# Side-chain replacements in an antibody Fv against a Hyphomicrobiales phage protein

The target was a putative phage protein from Hyphomicrobiales: MSAVTLALAKAHMNIDGTADDELIQLYIDAAETFVGNYIGKPLADLDPMPDDLKLAVLKLVAFYYEQREAVAFGITMQIAPYGVTSIANSYRENWFGEDGE

The starting antibody Fv was: VH: QVQLVQSGAEVKKPGASVKVSCKASGYTFTFFFIHWVRQAPGQGLEWMGYIDPRKGRTKYHQNFKDRVTMTRDTSISTAYMELSRLRSDDTAVYYCARESLESPGFNYLEYWGQGTTVTVSS VL: DIVMSQSPSSLSASVGDRVTITCKSSQSLYFEFFDINLLAWYQQKPGKSPKLLIYWASTRESGVPDRFSGSGSGTDFTLTISSLQPEDFATYYCQQSYETITFGQGTKLEIK

The predicted pose of the binder on its target:
């Protein structure tokens, strides 16, 4: 189950129409999968999903949707959304740091 | 399942043009870039460019940008690559390929057409 | 373009052997933002289209046997076949997608 809704993603990107709804949902699914793999667990297992991880997913969705050609090649370093991996990294460190818990 | 079916083999003379088609099925055509890659006999793979089927926007490798045109017809889920002013060293198999879902826009090519042999002989 | 150099150009091996193929790029393929290396490996059998084996240097594509593995980072990458099978006779290509797309020249694997 997606914790980031289509409506929330569209609001984040200031999109009013429905023409791209299926494409945006594809990007939501891809972004949640990427972040889940990055932190080592499916985001669905986080209940509730922390708001900063939601924001990381939203940033990635917006990046895919608005900057698709830039993502295709390594020029994304200049325009990539900051904060995605820095947010996700803190959940990787907490996950590993809880081994004795 | 995703399938890319290309038009048949072509024999051309130098100076002519060739237009190869690539019909997509099994997915929403406008969601994924289509790339074109060619392979001369006994040689490796050479990337030619891509088209974004949703917007119709293209990017061509510098070696081809003067001679190649990539287009699409979204009503029949078909991409086209046209190469003009053909030379004998344009003899090759021409492939269309679709990018992967896992990282939209990172251009590793998950699905490939069967290839179209183009022979240019004087 | 980023130059991709494969070695060896060809090799012969027996069924059951462990085979390694290397790929070197003229610049780093590490994309720090996603913490991934933008390198893929393809298998191509005679008369057939290339088949994706590995992406992000080490992630196996769905349906690819686990005897295929990829490793490496930055500029140095390796494809390993842990126990060679008769159907693995093919030419193997690495591909970068950090800046445009460039393929290595290929490695032809012949089975004795």
């Amino acid at each position: 189950m997606s914790a980031v809704t289509l409506a929330l993603a569209k609001a984040h990107m200031n999109i009013d129409g429905t023409a791209d709804d299926e494409l945006i949902q594809l990007y939501i699914d891809a972004a949640e999968t990427f972040v889940g793999n990055y932190i080592g667990k499916p985001l669905a297992d986080l209940d509730p999903m922390p708001d900063d991880l939601k924001l990381a997913v939203l940033k990635l969705v917006a990046f895919y949707y608005e900057q698709r050609e830039a993502v295709a090649f390594g020029i994304t370093m200049q325009i990539a959304p900051y904060g995605v991996t820095s947010i996700a990294n803190s959940y990787r460190e907490n996950w590993f740091g809880e081994d004795g818990e | 399942q995703v399938q890319l079916v290309q038009s048949g083999a072509e024999v051309k003379k130098p100076g002519a043009s060739v237009k190869v088609s690539c019909k997509a099925s099994g997915y929403t055509f406008t969601f994924f870039f289509i790339h074109w890659v060619r392979q001369a006999p006994g040689q490796g793979l050479e990337w030619m460019g891509y088209i974004d089927p949703r917007k119709g926007r293209t990017k061509y490798h510098q070696n081809f940008k003067d001679r190649v045109t990539m287009t699409r017809d979204t009503s029949i889920s078909t991409a086209y690559m046209e190469l003009s002013r053909l030379r004998s060293d344009d003899t090759a198999v021409y492939y269309c390929a679709r990018e992967s879902l896992e990282s939209p826009g990172f251009n590793y090519l998950e699905y490939w057409g069967q290839g179209t042999t183009v022979t240019v002989s004087s | 373009d980023i130059v991709m150099s494969q070695s060896p150009s060809s090799l012969s091996a027996s069924v059951g052997d462990r085979v390694t193929i290397t790929c070197k790029s003229s610049q780093s393929l590490y994309f720090e933002f996603f913490d991934i290396n933008l390198l893929a490996w393809y298998q191509q059998k005679p008369g057939k289209s290339p088949k994706l084996l590995i992406y992000w240097a080490s992630t196996r594509e769905s349906g690819v046997p686990d005897r295929f593995s990829g490793s490496g980072s930055g500029t140095d990458f390796t494809l390993t076949i842990s126990s060679l099978q008769p159907e693995d006779f093919a030419t193997y290509y690495c591909q970068q997608s950090y800046e445009t797309i460039t393929f290595g020249q290929g490695t032809k694997l012949e089975i004795k």

The site included a helical stretch carrying E22, L23, L26 and F34, a hydrophobic surface around L60, F63, Y64 and V84, and a long loop from R68 to Y82. Target residues have no prefix, while H: and L: mark the antibody's heavy and light chains, each numbered sequentially.

Each trial was compared with the template, meaning the best design up to that point. All structures and effects on binding came from a prediction model's assessment of the interface, not from measurement.

## Trial 1: H:F31H/L:T59N/L:T100G

H:F31, in CDR-H1, lay against E22, L23 and L26 and made a backbone hydrogen bond to R68. L:T59 had no stable contact, and L:T100 only grazed F73. The variant was predicted to bind far worse. It could not be placed reliably on the target. A more polar histidine may have suited the leucine patch poorly, but its effect was not isolated.

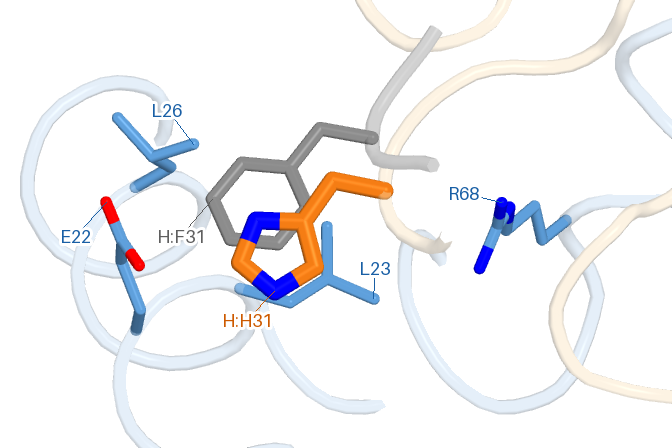
H:F31H beside E22, L23, L26 and R68, with the old side chain gray, the new one orange and target residues blue. These views use one predicted model apiece and draw its polar contacts as dashes; only those that persist from model to model count as bonds in the text.

## Trial 2: L:F34L

In CDR-L1, L:F34 rested on the target's F34 and L60. Leucine was predicted to boost binding, and this design became the template. It kept both partners and added V84, while H:F106 reached F63 and H:N107 lost its hold on A72. The smaller, branched side chain probably fitted this hydrophobic patch better than a flat ring.

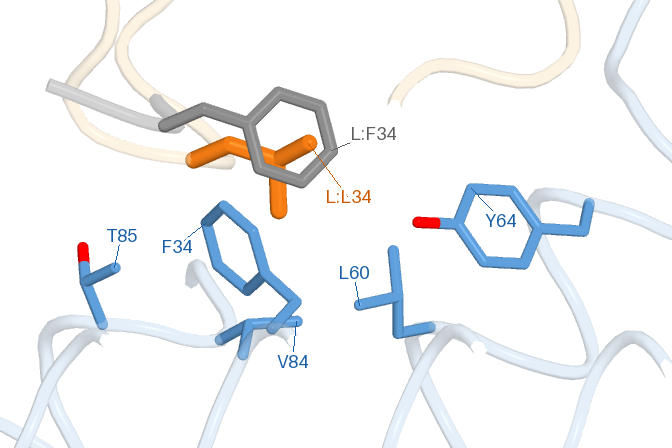
L:F34L among target residues F34, L60, Y64, V84 and T85.

## Trial 3: H:F31L/H:G105I/L:E99S

H:F31 covered E22, L23 and L26, H:G105 in CDR-H3 brushed R68, V71 and A72, and L:E99 touched G74. The combination was a better predicted binder, and all three replacements were carried forward.

The pose shifted, and H:I105 nestled against F63, Y64, Q67 and R68. H:L31 gave up L26, and L:S99 only skimmed F73. Elsewhere, H:T28 gained a hydrogen bond to E22, and H:D52 a salt bridge to R68. Filling the space beside the glycine plausibly helped, though this trial alone could not assign credit.

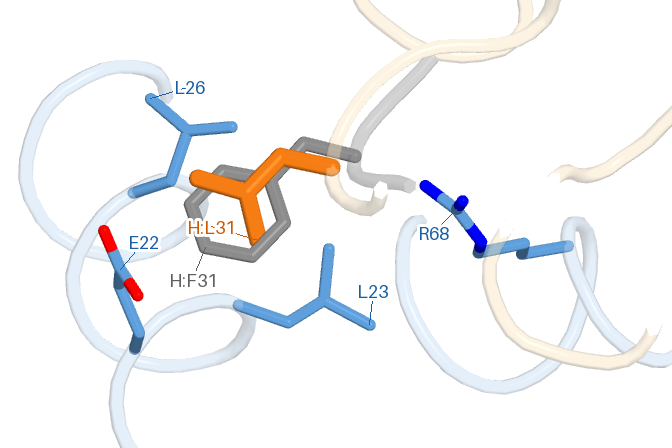
H:F31L with E22, L23, L26 and R68.

## Trial 4: H:L31F/H:I105F/L:T100G

H:L31 touched E22 and L23, H:I105 sat against F63, Y64, Q67 and R68, and L:T100 leaned on F73. This design was predicted to bind more weakly. H:F31 recovered L26, but H:F105 found no lasting partner and L:G100 made only glancing contact. The ring at H:105 may not have fitted where isoleucine had, although the other replacements could also have contributed.

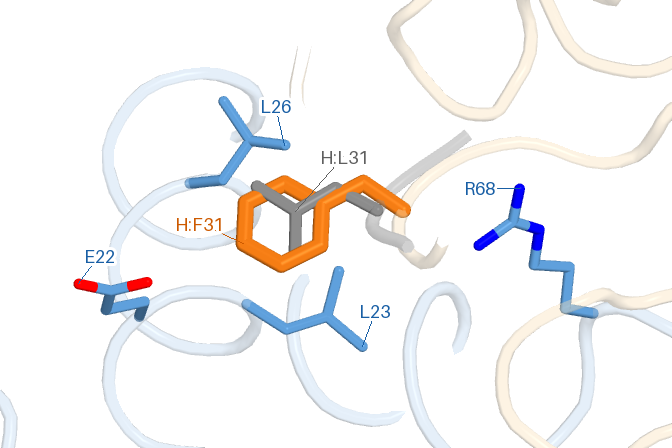
H:L31F next to E22, L23, L26 and R68.

## Trial 5: L:F33Y

L:F33 of CDR-L1 lay along M77, A80, P81 and Y82 in the target's loop. With tyrosine, predicted binding was about the same, so the template stayed. The new ring met the same residues, suggesting that the hydroxyl was accommodated without adding anything useful.

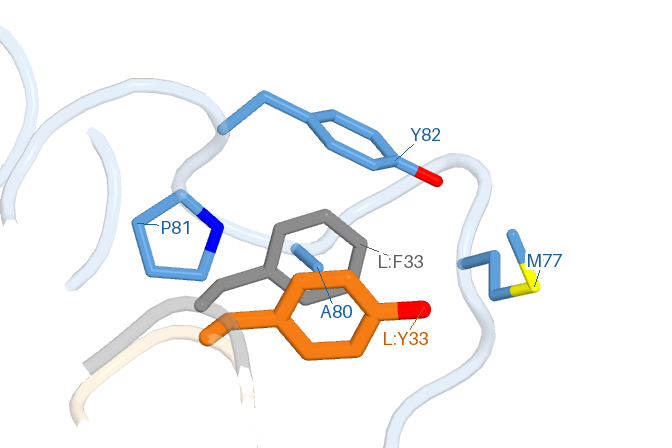
L:F33Y alongside M77, A80, P81 and Y82.

## Trial 6: H:E99D

H:E99, at the base of CDR-H3, was only just in contact with R68. Shortening it to aspartate was predicted to diminish binding. H:D99 had no consistent contact, H:Y50 and H:K59 came off F73, and H:R57 lost a hydrogen bond to the E69 backbone. Since the charge was unchanged, glutamate's reach may have helped organize the neighboring side chains.

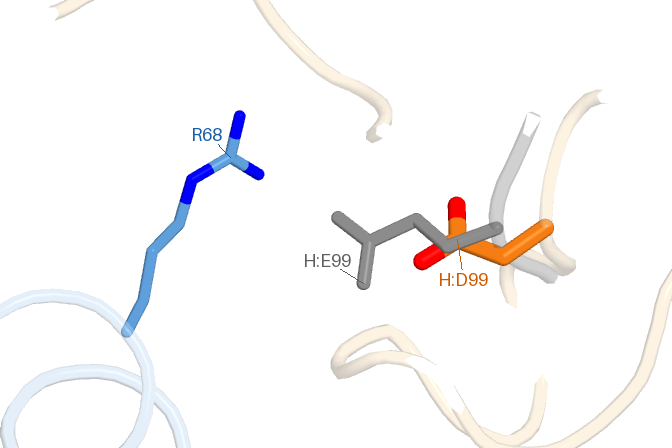
H:E99D near R68.

## Trial 7: H:N107W

H:N107, in CDR-H3, had no persistent target contact in the template. The tryptophan variant was about level by the score and was not kept. Its ring reached F73 and G74, while H:Y50 lost F73 and gained a hydrogen bond to the A72 backbone. The new packing may simply have displaced existing packing.

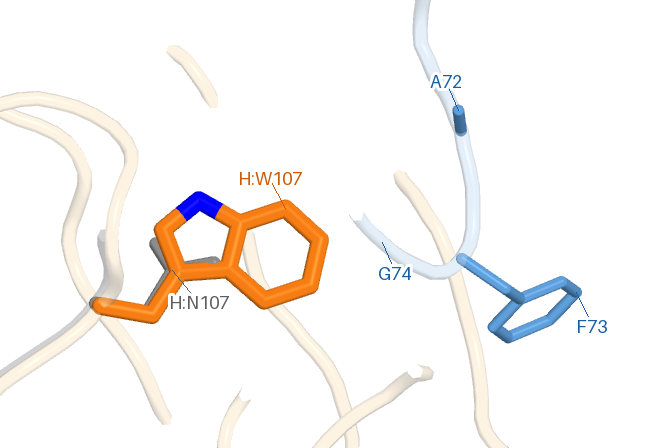
H:N107W with A72, F73 and G74.

## Trial 8: H:L101A/H:L109F/L:F33Y

In CDR-H3, H:L101 touched L26 and H:L109 had no regular partner on the target. L:F33 still lay on M77, A80, P81 and Y82. Together, the replacements gave a design that was predicted to bind more tightly, and it became the template.

H:A101 only grazed L26 and A30, H:F109 stayed off the target, and L:Y33 lacked the M77 contact. Meanwhile, H:F33 and H:Y50 settled against E69, with H:Y50 also bonding to its backbone. The direct contacts did not explain the gain. Because L:F33Y alone had been neutral, an indirect reshaping of CDR-H3 seemed plausible.

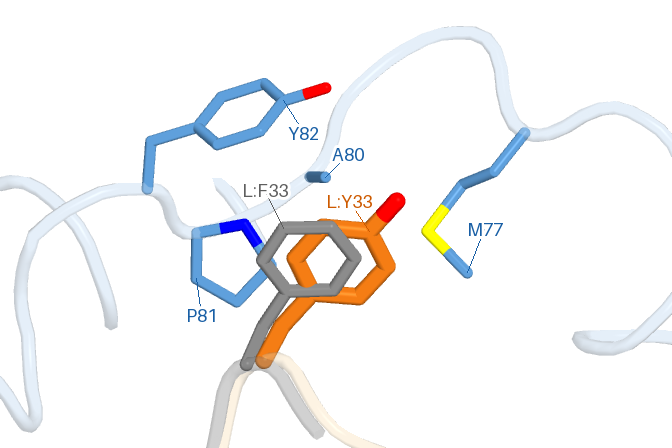
L:F33Y shown with M77, A80, P81 and Y82.

## Trial 9: H:L31D/H:F32S/H:R54K

H:L31 contacted E22 and L23, H:F32 covered L26, and H:R54 formed a salt bridge with D20. The result was a far poorer predicted binder, with no dependable bound structure. Lysine preserved the charge at H:54, so the likelier problems were the loss of hydrophobic cover for the target's leucines and an aspartate placed near E22.

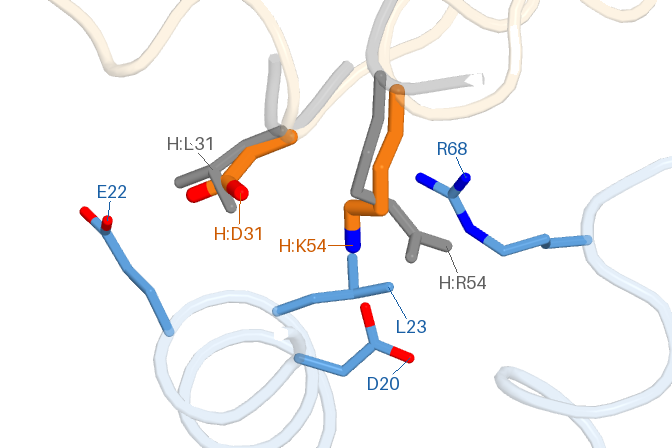
H:L31D/H:R54K laid onto the template's pose, with D20, E22, L23 and R68.

## Trial 10: H:I105G

By now H:I105 touched F73 as well as F63, Y64, Q67 and R68. Going back to glycine was inferior by the score. Only faint contact with R68 and V71 remained, and R68 switched its salt bridge from H:D52 to H:E99. This single reversion supported the idea that isoleucine's bulk had contributed in trial 3.

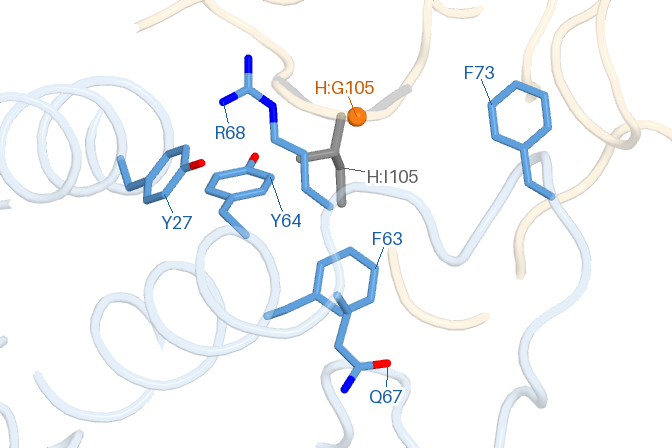
H:I105G amid Y27, F63, Y64, Q67, R68 and F73.

## Trial 11: H:F106I

The neighboring H:F106 pressed against the rings of F63 and F73. The isoleucine version was predicted to bind worse. It lost both partners and merely brushed V71, while H:Y50 and H:K59 picked up F73. Hydrophobicity alone was apparently insufficient, and joining this aromatic cluster probably took the length and flat face of a ring.

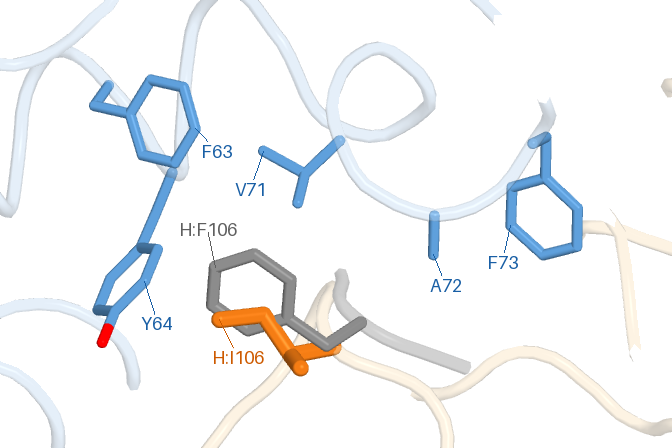
H:F106I with F63, Y64, V71, A72 and F73.

## Trial 12: H:T28Y/H:P104I/H:I105H

H:T28 hydrogen-bonded to E22, H:P104 fitted against Y27, A30 and Y64, and H:I105 filled the space beside F63 and Y64. These replacements were predicted to diminish binding sharply, and no trustworthy pose emerged. Removing proline's backbone constraint while making its neighbor more polar may have disrupted the CDR-H3 tip, though the three effects could not be separated.

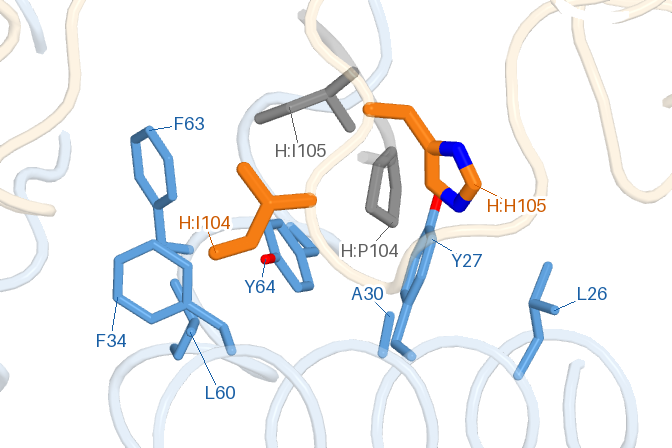
H:P104I/H:I105H overlaid on the template's pose, near Y27, A30, F63 and Y64.

## Trial 13: L:W56F

L:W56, in CDR-L2, rested against the target's F34. Phenylalanine made a comparable predicted binder, and the template kept its tryptophan. The contact with F34 survived, so a smaller aromatic ring appeared sufficient here.

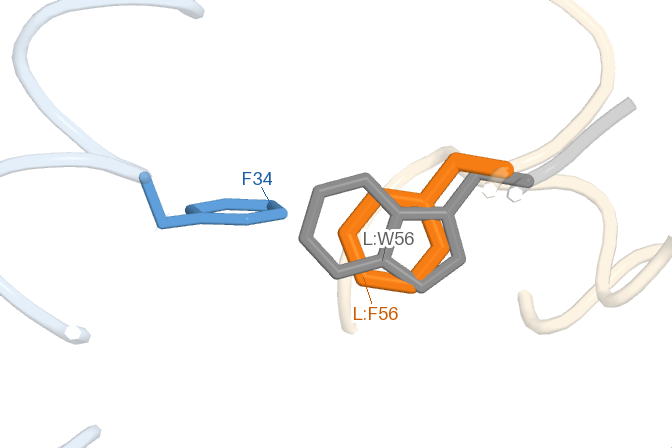
L:W56F beside the target's F34.

## Trial 14: H:T28Y/H:L31F/L:T100L

H:T28 bonded to E22, H:L31 touched E22 and L23, and L:T100 shared a backbone hydrogen bond with V71. The variant was predicted to bind more weakly. H:Y28 still touched E22 but lacked the hydrogen bond, whereas H:F31 and L:L100 preserved their predecessors' contacts. That missing bond may have mattered, as may the contacts that H:Y50 and H:K59 lost with E69.

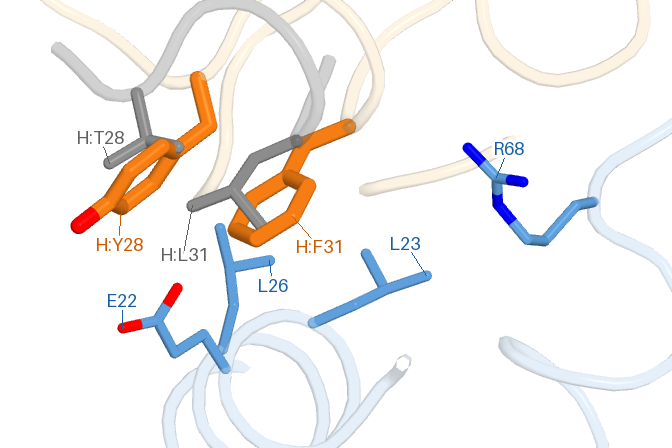
H:T28Y/H:L31F with E22, L23, L26 and R68.

## Trial 15: L:L34Y

L:L34 was tucked among the target's F34, L60, P81 and V84. Tyrosine was far inferior by the score. It retained those partners and even added F63, but the pose moved, and H:Y50 lost its packing against E69 and V71. The larger ring probably could be accommodated only at the expense of the heavy chain's fit.

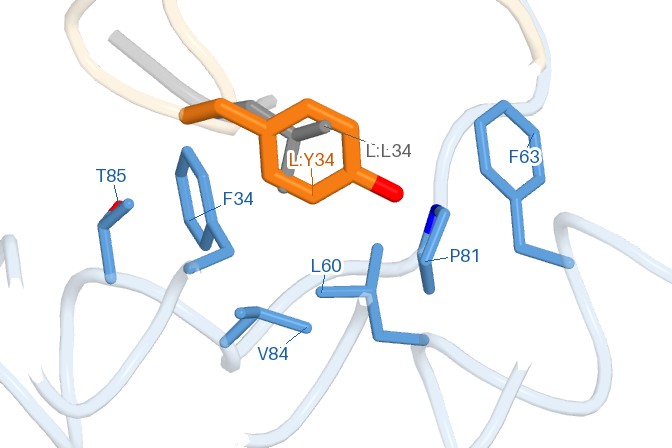
L:L34Y among target residues F34, L60, F63, P81 and V84.

## Trial 16: H:Y50T/H:R54G/L:Y33R

In CDR-H2, H:Y50 held E69 and V71, and H:R54 paired with D20. L:Y33 lay over A80, P81 and Y82. This design was predicted to bind much worse, and its position on the target was too uncertain to read contacts from. Losing aromatic packing on both chains along with a salt bridge was a likely cause.

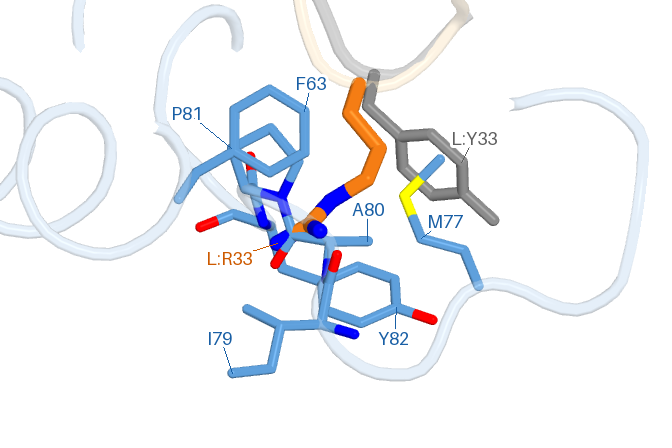
L:Y33R placed on the template's pose, near M77, A80, P81 and Y82.

## Trial 17: H:S103N/H:N107T/L:L34F

H:S103 had no settled contact, H:N107 skimmed A70 and V71, and L:L34 sat among F34, L60, P81 and V84. The combination was a much poorer predicted binder. The pose shifted, L:F34 lost P81 and V84, and the new heavy-chain residues hardly met the target. Given trials 2 and 15, the ring at L:34 was the leading suspect, although it was not tested alone here.

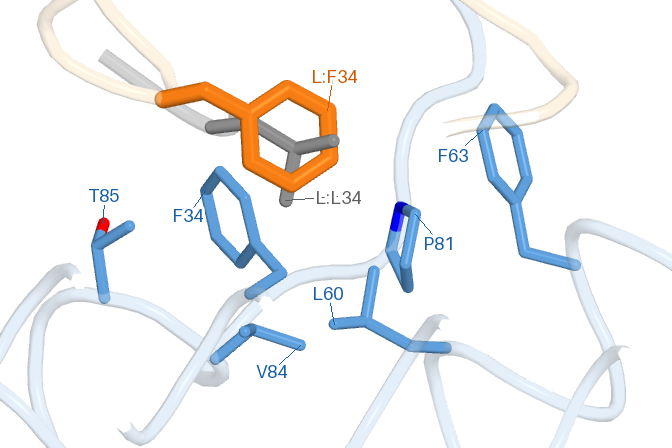
L:L34F with target residues F34, L60, F63, P81 and V84.

## The resulting design

The best design overall came from trial 8: VH: QVQLVQSGAEVKKPGASVKVSCKASGYTFTLFFIHWVRQAPGQGLEWMGYIDPRKGRTKYHQNFKDRVTMTRDTSISTAYMELSRLRSDDTAVYYCARESAESPIFNYFEYWGQGTTVTVSS VL: DIVMSQSPSSLSASVGDRVTITCKSSQSLYFEYLDINLLAWYQQKPGKSPKLLIYWASTRESGVPDRFSGSGSGTDFTLTISSLQPEDFATYYCQQSYSTITFGQGTKLEIK

It carried H:F31L/H:L101A/H:G105I/H:L109F and L:F33Y/L:F34L/L:E99S. It was predicted to bind far better than the starting Fv, with moderate confidence in the modelled interface.

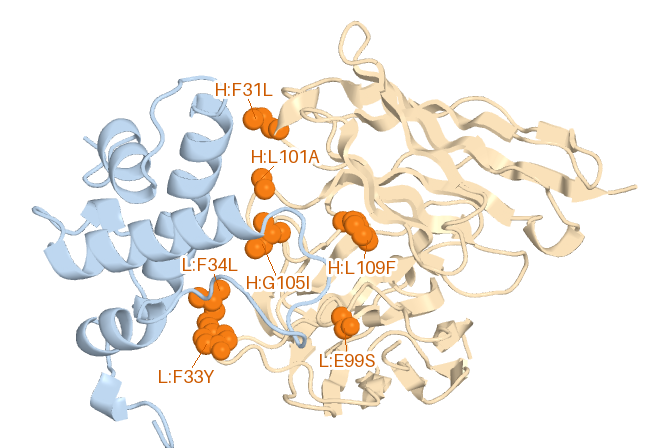
The whole final complex, with the target pale blue, the binder pale orange and side chains that differ from the start as orange spheres.

## What this target wants from a binder

The predictions favored hydrophobic side chains of particular shapes. Single replacements gave the clearest support to leucine at L:34 against F34, L60 and V84, isoleucine at H:105 beside F63 and Y64, and phenylalanine at H:106 against F63 and F73. They also favored glutamate over aspartate at H:99, despite little direct contact. Either aromatic tried served at L:33 and L:56.

Combined replacements pointed more tentatively to hydrophobic residues at H:31 and H:32 over L23 and L26, a small hydrogen-bonding residue at H:28 for E22, and proline at H:104. The same level of evidence supported tyrosine at H:50 for E69 and V71, and arginine at H:54 for D20.

The predictions argued against rings at L:34, glycine at H:105 and combinations that put polar residues on the hydrophobic patches. Extra local contact was an unreliable guide, since larger side chains could gain a partner while others were lost elsewhere in the interface.